# Nanobody variants against a Verrucomicrobiales 8-oxo-dGTP diphosphatase

A glutamate clustered with two others on a helix marked the site where this nanobody was modelled against 8-oxo-dGTP diphosphatase from Verrucomicrobiales. All structures and binding outcomes here were computed, not measured.

Target sequence: MLEVVCAVIVKDGRVLLCRRAAGSHLAGQWEFPGGKVEDGEGPEAALDREIREELGCRVEVGRPFVPVEHHYPEIAIRLRPYRCRLLDGAPEALEHEEIAWFAPGDLAEAGLAGADEGVAAQIGDLSRE

Starting nanobody: QVQLQESGGGLVQAGGSLRLSCAASGRTLSSYNVGWFRQAPGKEREFVAAIDSILGSTKYVDSVKGRFTISRDNSKNTVYLEMNSLKPEDTAVYYCGALYNSKYHGPVFGNYRYWGQGTQVTVSS

This is the structural model for those sequences.
């Protein structure tokens, strides 16, 4: 089981998605930013590191969502999503093909990959949080 | 933002061996798929070998299987290409490339984003 974290970065009622770089059979699909938890690293620390690496910005890590388990043919992952608020820096596509802000209503049509669909299903009324 | 530097190239006789190194700085390679590519004069860059960041799975072009071995040493932030039984047709500039892969999305072995400067390998007959 691979432990993975992702950020649901919320700004003005929208969430930040990242379009996957070419070079995979899933290239061009959108995903939440994040990555694997490294040995000896806590989930929240991993998320902070991944966001700096991928987007060049800092976020406040807030409440978790329900973890999503997803089974690929060669590995199972447990994706732990966290609600995040942008602290400083403008997000940049440092590792992804592009980034964009999506309204929650557009997430179903974004073509999200694998476990990210389960995260999107948990995103409803962002104004209450 | 990862920077790559190849080393270990040189002149070697057919049947000989070389070990290429791809050393990274700026970021750890643990979150990157790393590949070796080569380009002979007048030809397009071709895939040689790659190693996956998540599972450590490897892939080789058919012409080097059984002769070349890619490996990763995270403690040295370096990926190696061990080249044995070298042939004149292996003569090329060898480049390492890296593609960010911190979340699992299946095997990713093409369209690398970061590149080193290359190291010349010349195999004389």
């Amino acid at each position: 089981m691979l432990e993975v974290v992702c950020a649901v970065i919320v700004k003005d009622g929208r969430v930040l998605l990242c379009r996957r770089a070419a070079g995979s059979h899933l290239a061009g699909q959108w995903e939440f930013p994040g990555g694997k938890v490294e040995d000896g690293e806590g989930p929240e620390a991993a998320l902070d590191r991944e966001i700096r690496e991928e987007l060049g910005c800092r976020v406040e890590v807030g409440r978790p969502f329900v973890p999503v388990e997803h089974h690929y043919p060669e590995i199972a992952i447990r994706l732990r999503p966290y609600r995040c608020r942008l602290l400083d820096g403008a997000p940049e596509a440092l590792e992804h093909e592009e980034i964009a802000w999506f309204a929650p209503g557009d997430l179903a049509e974004a073509g999200l990959a694998g476990a990210d669909e389960g995260v999107a299903a948990q995103i409803g009324d962002l104004s209450r949080e | 933002q990862v920077q790559l530097q190849e080393s270990g190239g040189g002149l070697v006789q057919a049947g000989g061996s070389l070990r290429l190194s791809c050393a990274a700085s700026g970021r750890t390679l643990s979150s990157y798929n790393v590949g070796w590519f080569r380009q002979a004069p007048g030809k397009e860059r071709e895939f040689v070998a790659a190693i996956d960041s998540i599972l450590g799975s490897t892939k080789y072009v058919d012409s080097v299987k059984g002769r070349f071995t890619i490996s990763r040493d995270n403690s040295k932030n370096t990926v190696y290409l061990e080249m044995n039984s070298l042939k004149p047709e292996d003569t090329a500039v060898y480049y390492c490339g890296a593609l960010y892969n911190s979340k699992y999305h299946g095997p990713v072995f093409g369209n690398y984003r970061y590149w080193g400067q290359g190291t010349q390998v010349t195999v004389s007959s």

Residues are numbered sequentially along each chain, without an antibody numbering scheme. All mutations were in the nanobody, and each variant was compared with the baseline, the best design up to that point.

## 1. N111Q

N111 in CDR3 grazed target A22 and G23. Lengthening it was predicted to be tolerated, and the baseline stayed. Glutamine made the same marginal contacts, although nanobody R27 lost its bonds to target E53 and E95.

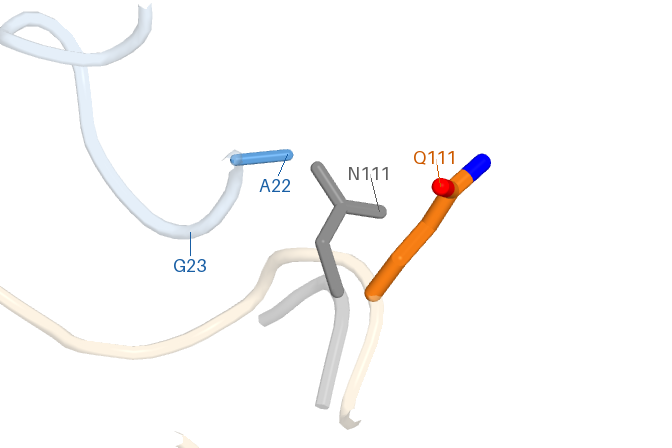
N111Q near target A22 and G23, with the old side chain gray, the new one orange and target residues blue. In every panel, a dashed line is a polar contact in that particular model; the description keeps to bonds found in a majority of the models.

## 2. Y104M

Y104 in CDR3 lay against target Y72, E74 and I75 and hydrogen-bonded to E74. Methionine was predicted to be severely damaging, leaving no reliable binding mode. A flexible chain probably could not replace the flat ring and its hydroxyl.

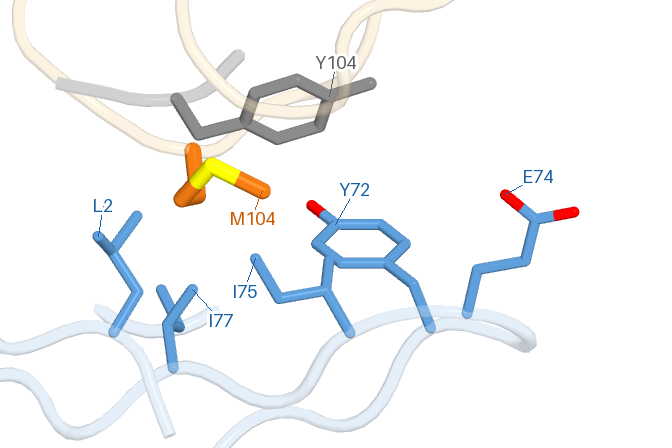
Y104M with target Y72, E74 and I75.

## 3. I54W

I54 in CDR2 rested against target L2 and K36. Tryptophan was predicted to be advantageous and entered the baseline. It kept both contacts and reached target V4, likely covering more of the nonpolar strand surface. In CDR3, N101 and K103 gained hydrogen bonds to target R20, while S102 lost a backbone bond to target K36.

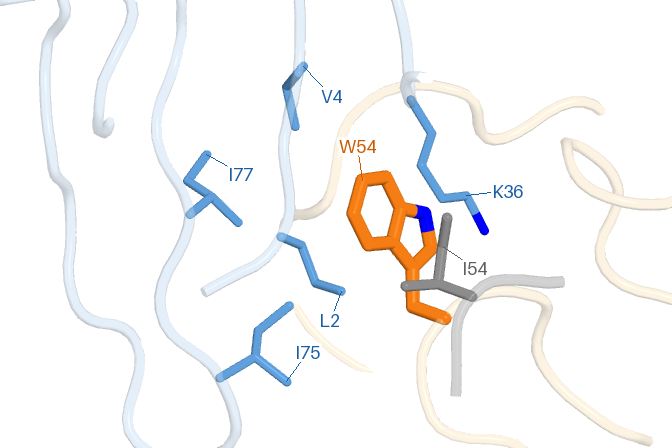
I54W with target L2, V4 and K36.

## 4. S31R + Y32D + Y114L

In CDR1, S31 brushed target E50 and Y32 hydrogen-bonded to target E95, as did Y114 in CDR3. The combination was predicted to be highly damaging, and no dependable complex emerged. Removing both tyrosines and putting a negative charge near target E95 may explain this, but no mutation was isolated.

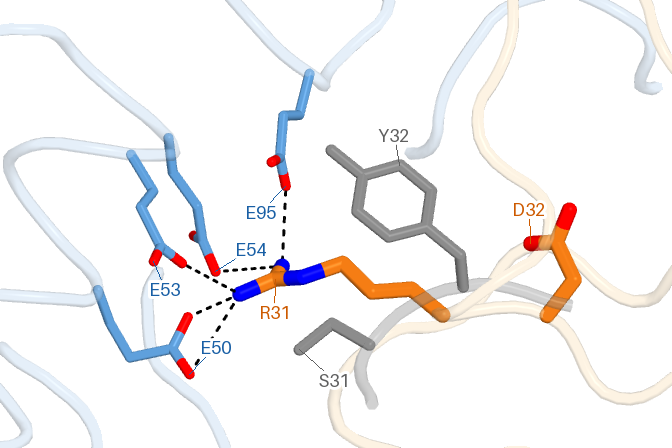
S31R + Y32D with target E50, E53, E54 and E95.

## 5. S30T

S30 in CDR1 hydrogen-bonded to target E38 and, through its backbone, to target K36. Threonine was predicted to be tolerated but was not adopted. Both bonds survived, as expected with the hydroxyl retained.

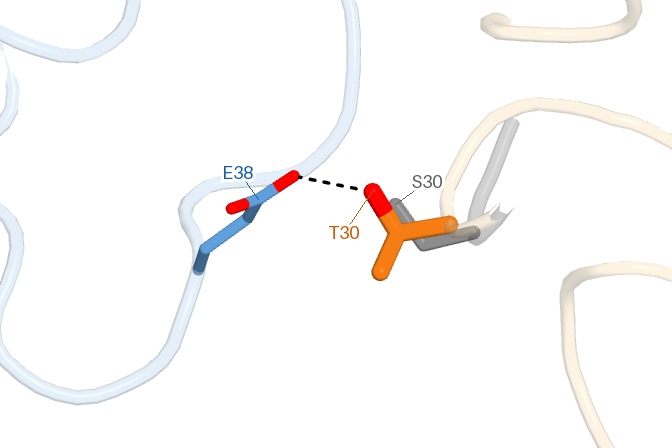
S30T beside target E38.

## 6. Y100R + H105T

In CDR3, Y100 hydrogen-bonded to target E50 and E54, and H105 leaned on target R20. The pair was predicted to be advantageous and became the baseline. R100 formed salt bridges with target E50, E53 and E54, while T105 made only glancing contacts. Charge pairing with the acidic helix probably outweighed repulsion from nearby target R49, though neither mutation was tested alone.

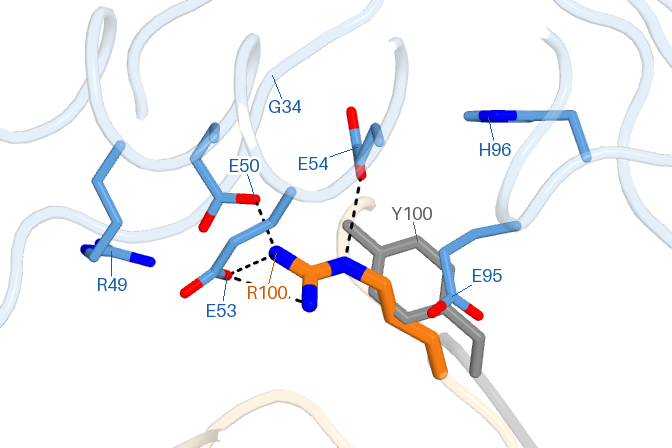
Y100R with target R49, E50, E53, E54 and E95.

## 7. S31R + K103G

S31 skimmed target E38 and E50. K103 in CDR3 contacted target R20, E31, F32 and G34 and formed a salt bridge with target D116. This variant was predicted to be severely damaging and could not be placed with confidence. Glycine removed a well-connected side chain and may have loosened the loop, making it the likelier cause.

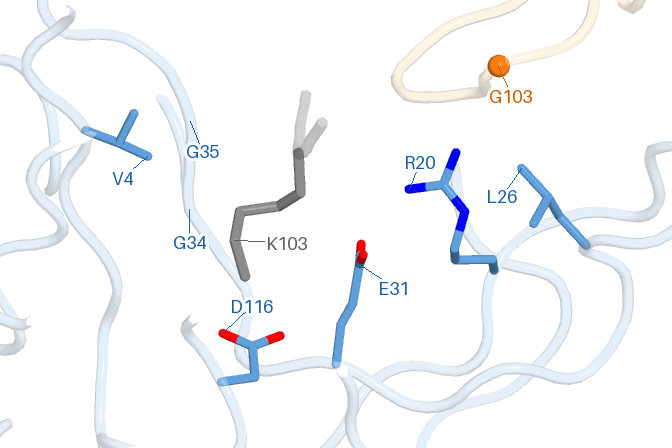
K103G laid onto the baseline pose, with target E31, G34 and D116.

## 8. R100Q + Y104F + Y114R

R100 bridged the target's helix glutamates, while Y104 and Y114 hydrogen-bonded to target E74 and E95, respectively. Replacing all three was predicted to be very damaging, with no trustworthy pose. The charge at 100 and both hydroxyls disappeared together, so their shares remained unknown.

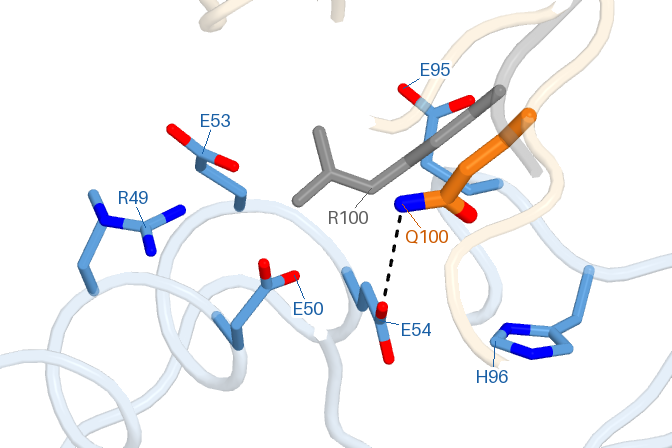
R100Q with target E50, E53 and E54.

## 9. S102Q + K103T + Y104V

These CDR3 neighbours bonded to target E54, D116 and E74, respectively. Their replacement was predicted to be strongly damaging. Q102 kept the bond to target E54 and added one to target H96, but T103 lost the salt bridge and V104 retained only contact with target Y72. The shorter side chains apparently gave up more than glutamine added.

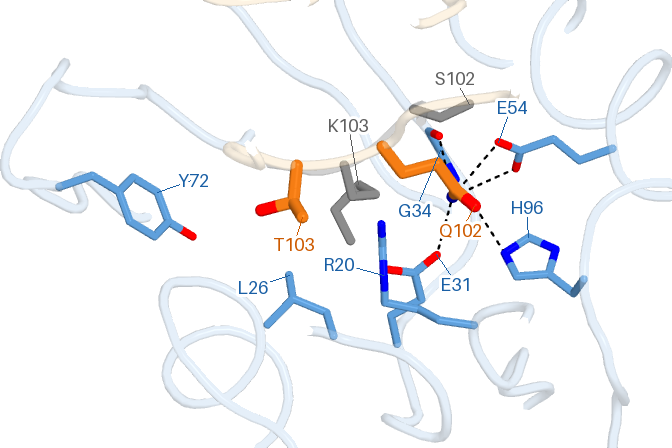
K103T + S102Q with target R20, E31, E54 and H96.

## 10. R27P + R100K + R113S

R27 in CDR1 lay against target E53, R100 paired with the three helix glutamates, and R113 in CDR3 bonded to the backbone of target E95. The set was predicted to be damaging. P27 still touched target E53, but K100 lost the salt bridge to target E54 and S113 made no lasting contact. Lysine may span the cluster less well than arginine's broad head, though the other mutations could have contributed.

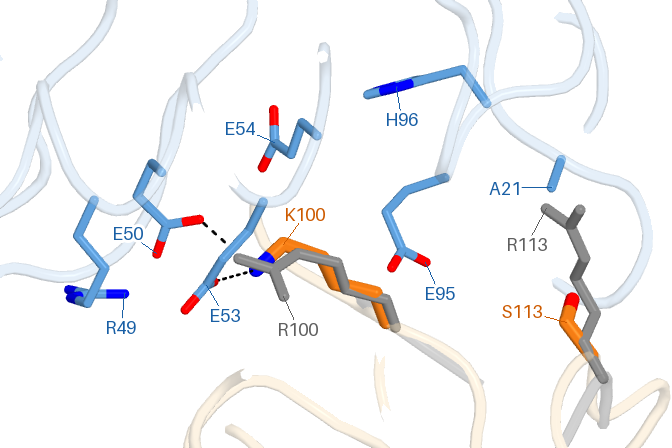
R100K + R113S with target E50, E53, E54 and E95.

## 11. G110D

G110 in CDR3 had no steady contact with the target. Aspartate was predicted to be tolerated, leaving the baseline unchanged. It also found no partner, although nanobody T105 settled against target L26.

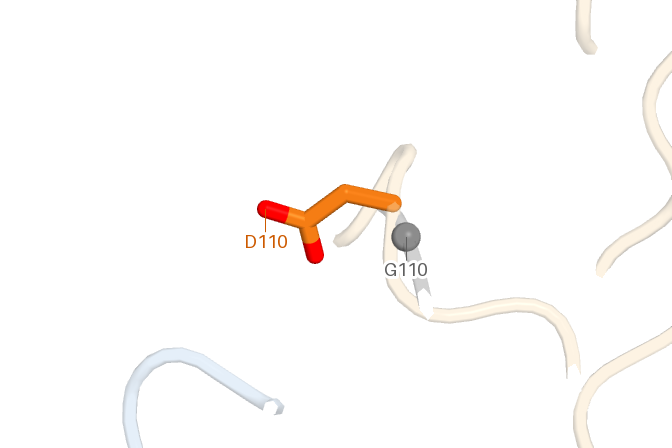
G110D, with no target residue close enough to draw.

## 12. S31R + L55I + G110D

S31 lightly touched target E38 and E50, L55 in CDR2 lay against target E74 and I75, and G110 was free. Together, the mutations were predicted to be advantageous, and all three joined the baseline.

R31 formed salt bridges with target E38 and E53, despite lying against target R49. I55 kept leucine's contacts, and D110 now met target G23 and hydrogen-bonded to target S24. Nanobody T105 gained a bond to target R20, while S30 lost both of its bonds. Since G110D alone had been neutral, the new salt bridges were a plausible but unisolated cause. The losses in variants 4 and 7 therefore probably came from the mutations accompanying S31R.

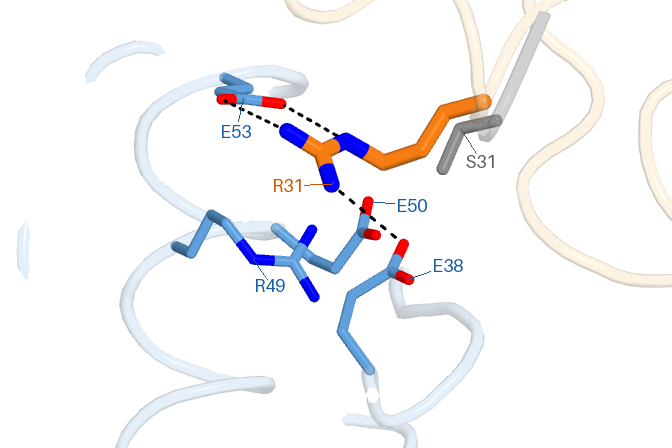
S31R with target E38, R49, E50 and E53.

## 13. S102Y + G106K

S102 hydrogen-bonded to target E54, and G106 in CDR3 grazed target Y72. The prediction for this pair was damaging. Y102 reached target R20, E31 and H96 and bonded to the backbones of target A21 and E95, but lost the E54 bond. K106 found no partner, and nanobody R31 lost its salt bridge to target E38. The bulky ring may have disturbed a better arrangement despite its added contacts.

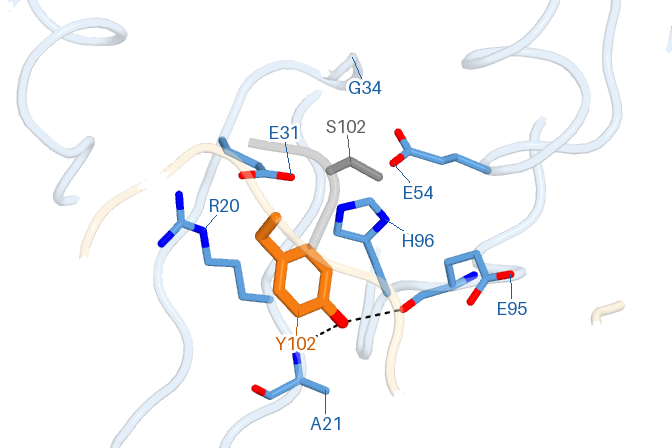
S102Y with target R20, A21, E31, E54 and H96.

## 14. S53D + T105V

S53 in CDR2 made a backbone bond to target K36, while T105 hydrogen-bonded to target R20 and touched target L26. The two mutations were predicted to be severely damaging, yielding no credible complex. Valine lacks a hydroxyl and aspartate added negative charge facing an acidic site, but the contacts did not clearly explain so large a loss.

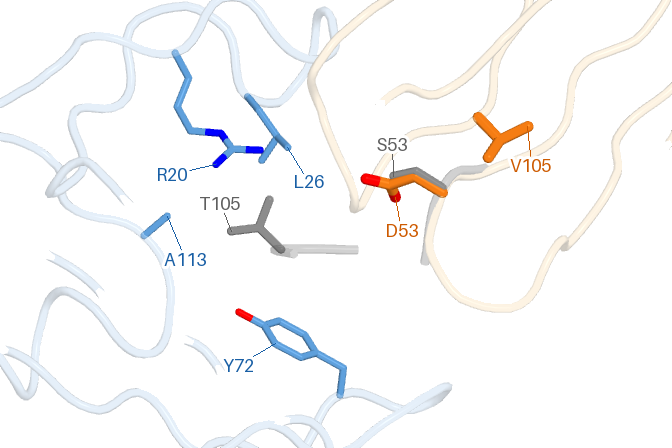
T105V + S53D laid onto the baseline pose, with target R20, L26 and Y72.

## 15. Y32R + R100I + S102P

Y32 bonded to target E95, R100 to the helix glutamates and S102 to target E54. Changing them was predicted to be highly damaging, and the binding mode became uncertain. Neither isoleucine nor proline can donate side-chain hydrogen bonds, which likely left the glutamates poorly partnered.

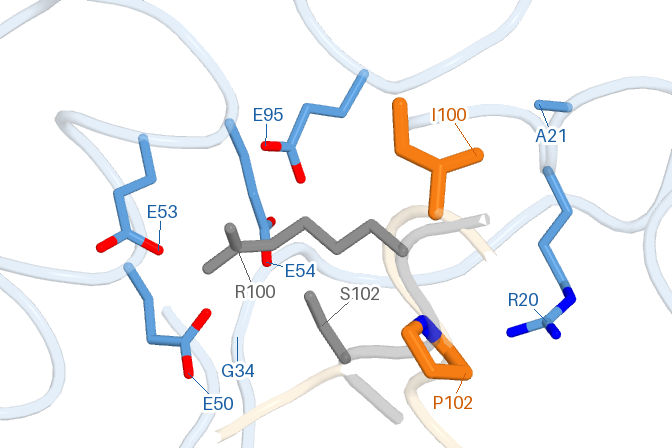
R100I + S102P with target E50, E53 and E54.

## 16. Y104Q + Y114D

Y104 contacted target Y72, E74 and I75, and Y114 bonded to target L94 and E95. This pair was predicted to be strongly damaging. The pose shifted, with Q104 bonding to target W30 and D116 and D114 losing contact. The tyrosines had probably helped fix the nanobody's orientation.

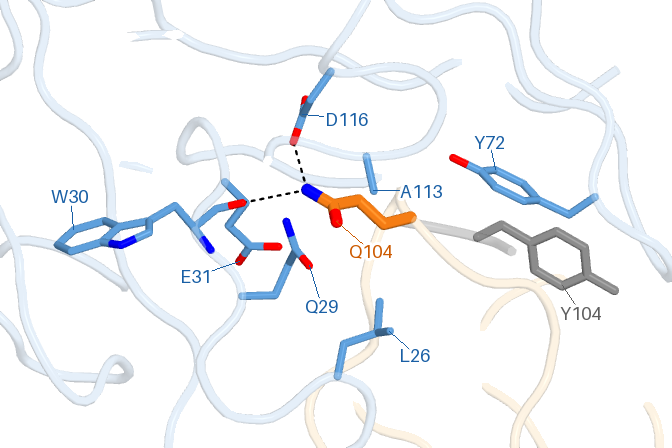
Y104Q with the old binder laid onto the new pose, near target W30, A113 and D116.

## 17. R27E + Y104L

R27 lay against target E53, and Y104 against target Y72 and I75, with a bond to target E74. The variant was predicted to be very damaging and gave no reliable pose. Glutamate may have been repelled by target E53, while leucine, like methionine earlier, lacked tyrosine's ring and hydroxyl.

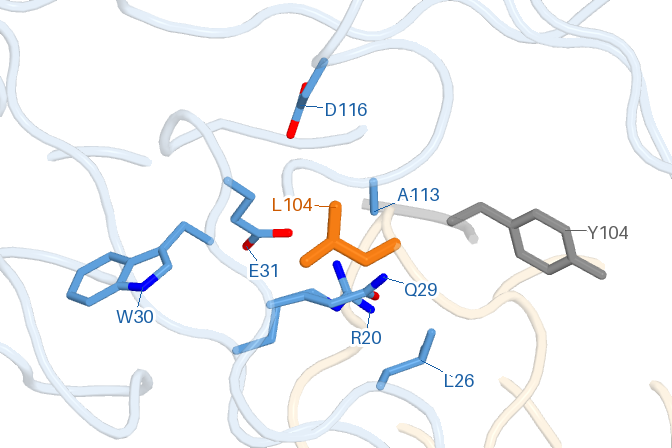
Y104L laid onto the baseline pose, with target L26, W30, E31 and D116.

## The resulting design

Variant 12 was the best overall, carrying S31R + I54W + L55I + Y100R + H105T + G110D. It was predicted to be far better than the start, with moderate confidence in the modelled interface.

Final nanobody: QVQLQESGGGLVQAGGSLRLSCAASGRTLSRYNVGWFRQAPGKEREFVAAIDSWIGSTKYVDSVKGRFTISRDNSKNTVYLEMNSLKPEDTAVYYCGALRNSKYTGPVFDNYRYWGQGTQVTVSS

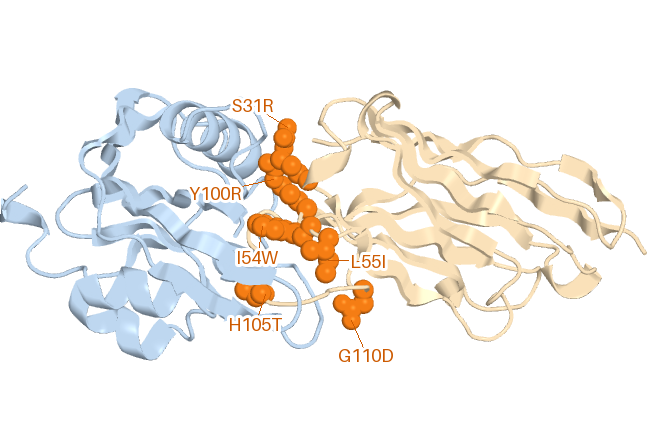
The final complex, with the target pale blue, the nanobody pale orange and mutated side chains as orange spheres.

## What the target wants

The predictions favored arginines at nanobody positions 31 and 100, facing target E38, E50, E53 and E54, although both arrived with other mutations. They favored tryptophan at 54 over target L2 and V4, the only gain traced to a single mutation.

In CDR3, they favored a small hydrogen-bonding residue at 102, lysine at 103 for target D116, and tyrosine at 104 for target Y72, E74 and I75. Tyrosines at 32 and 114 appeared worth keeping for target E95. Positions 30 and 111 accepted conservative changes.

Every variant replacing Y104 was predicted to be much worse. On evidence from combined mutations, the predictions also argued against shortening K103, removing the charge at 100, or adding acidic residues at 27, 32, 53 or 114.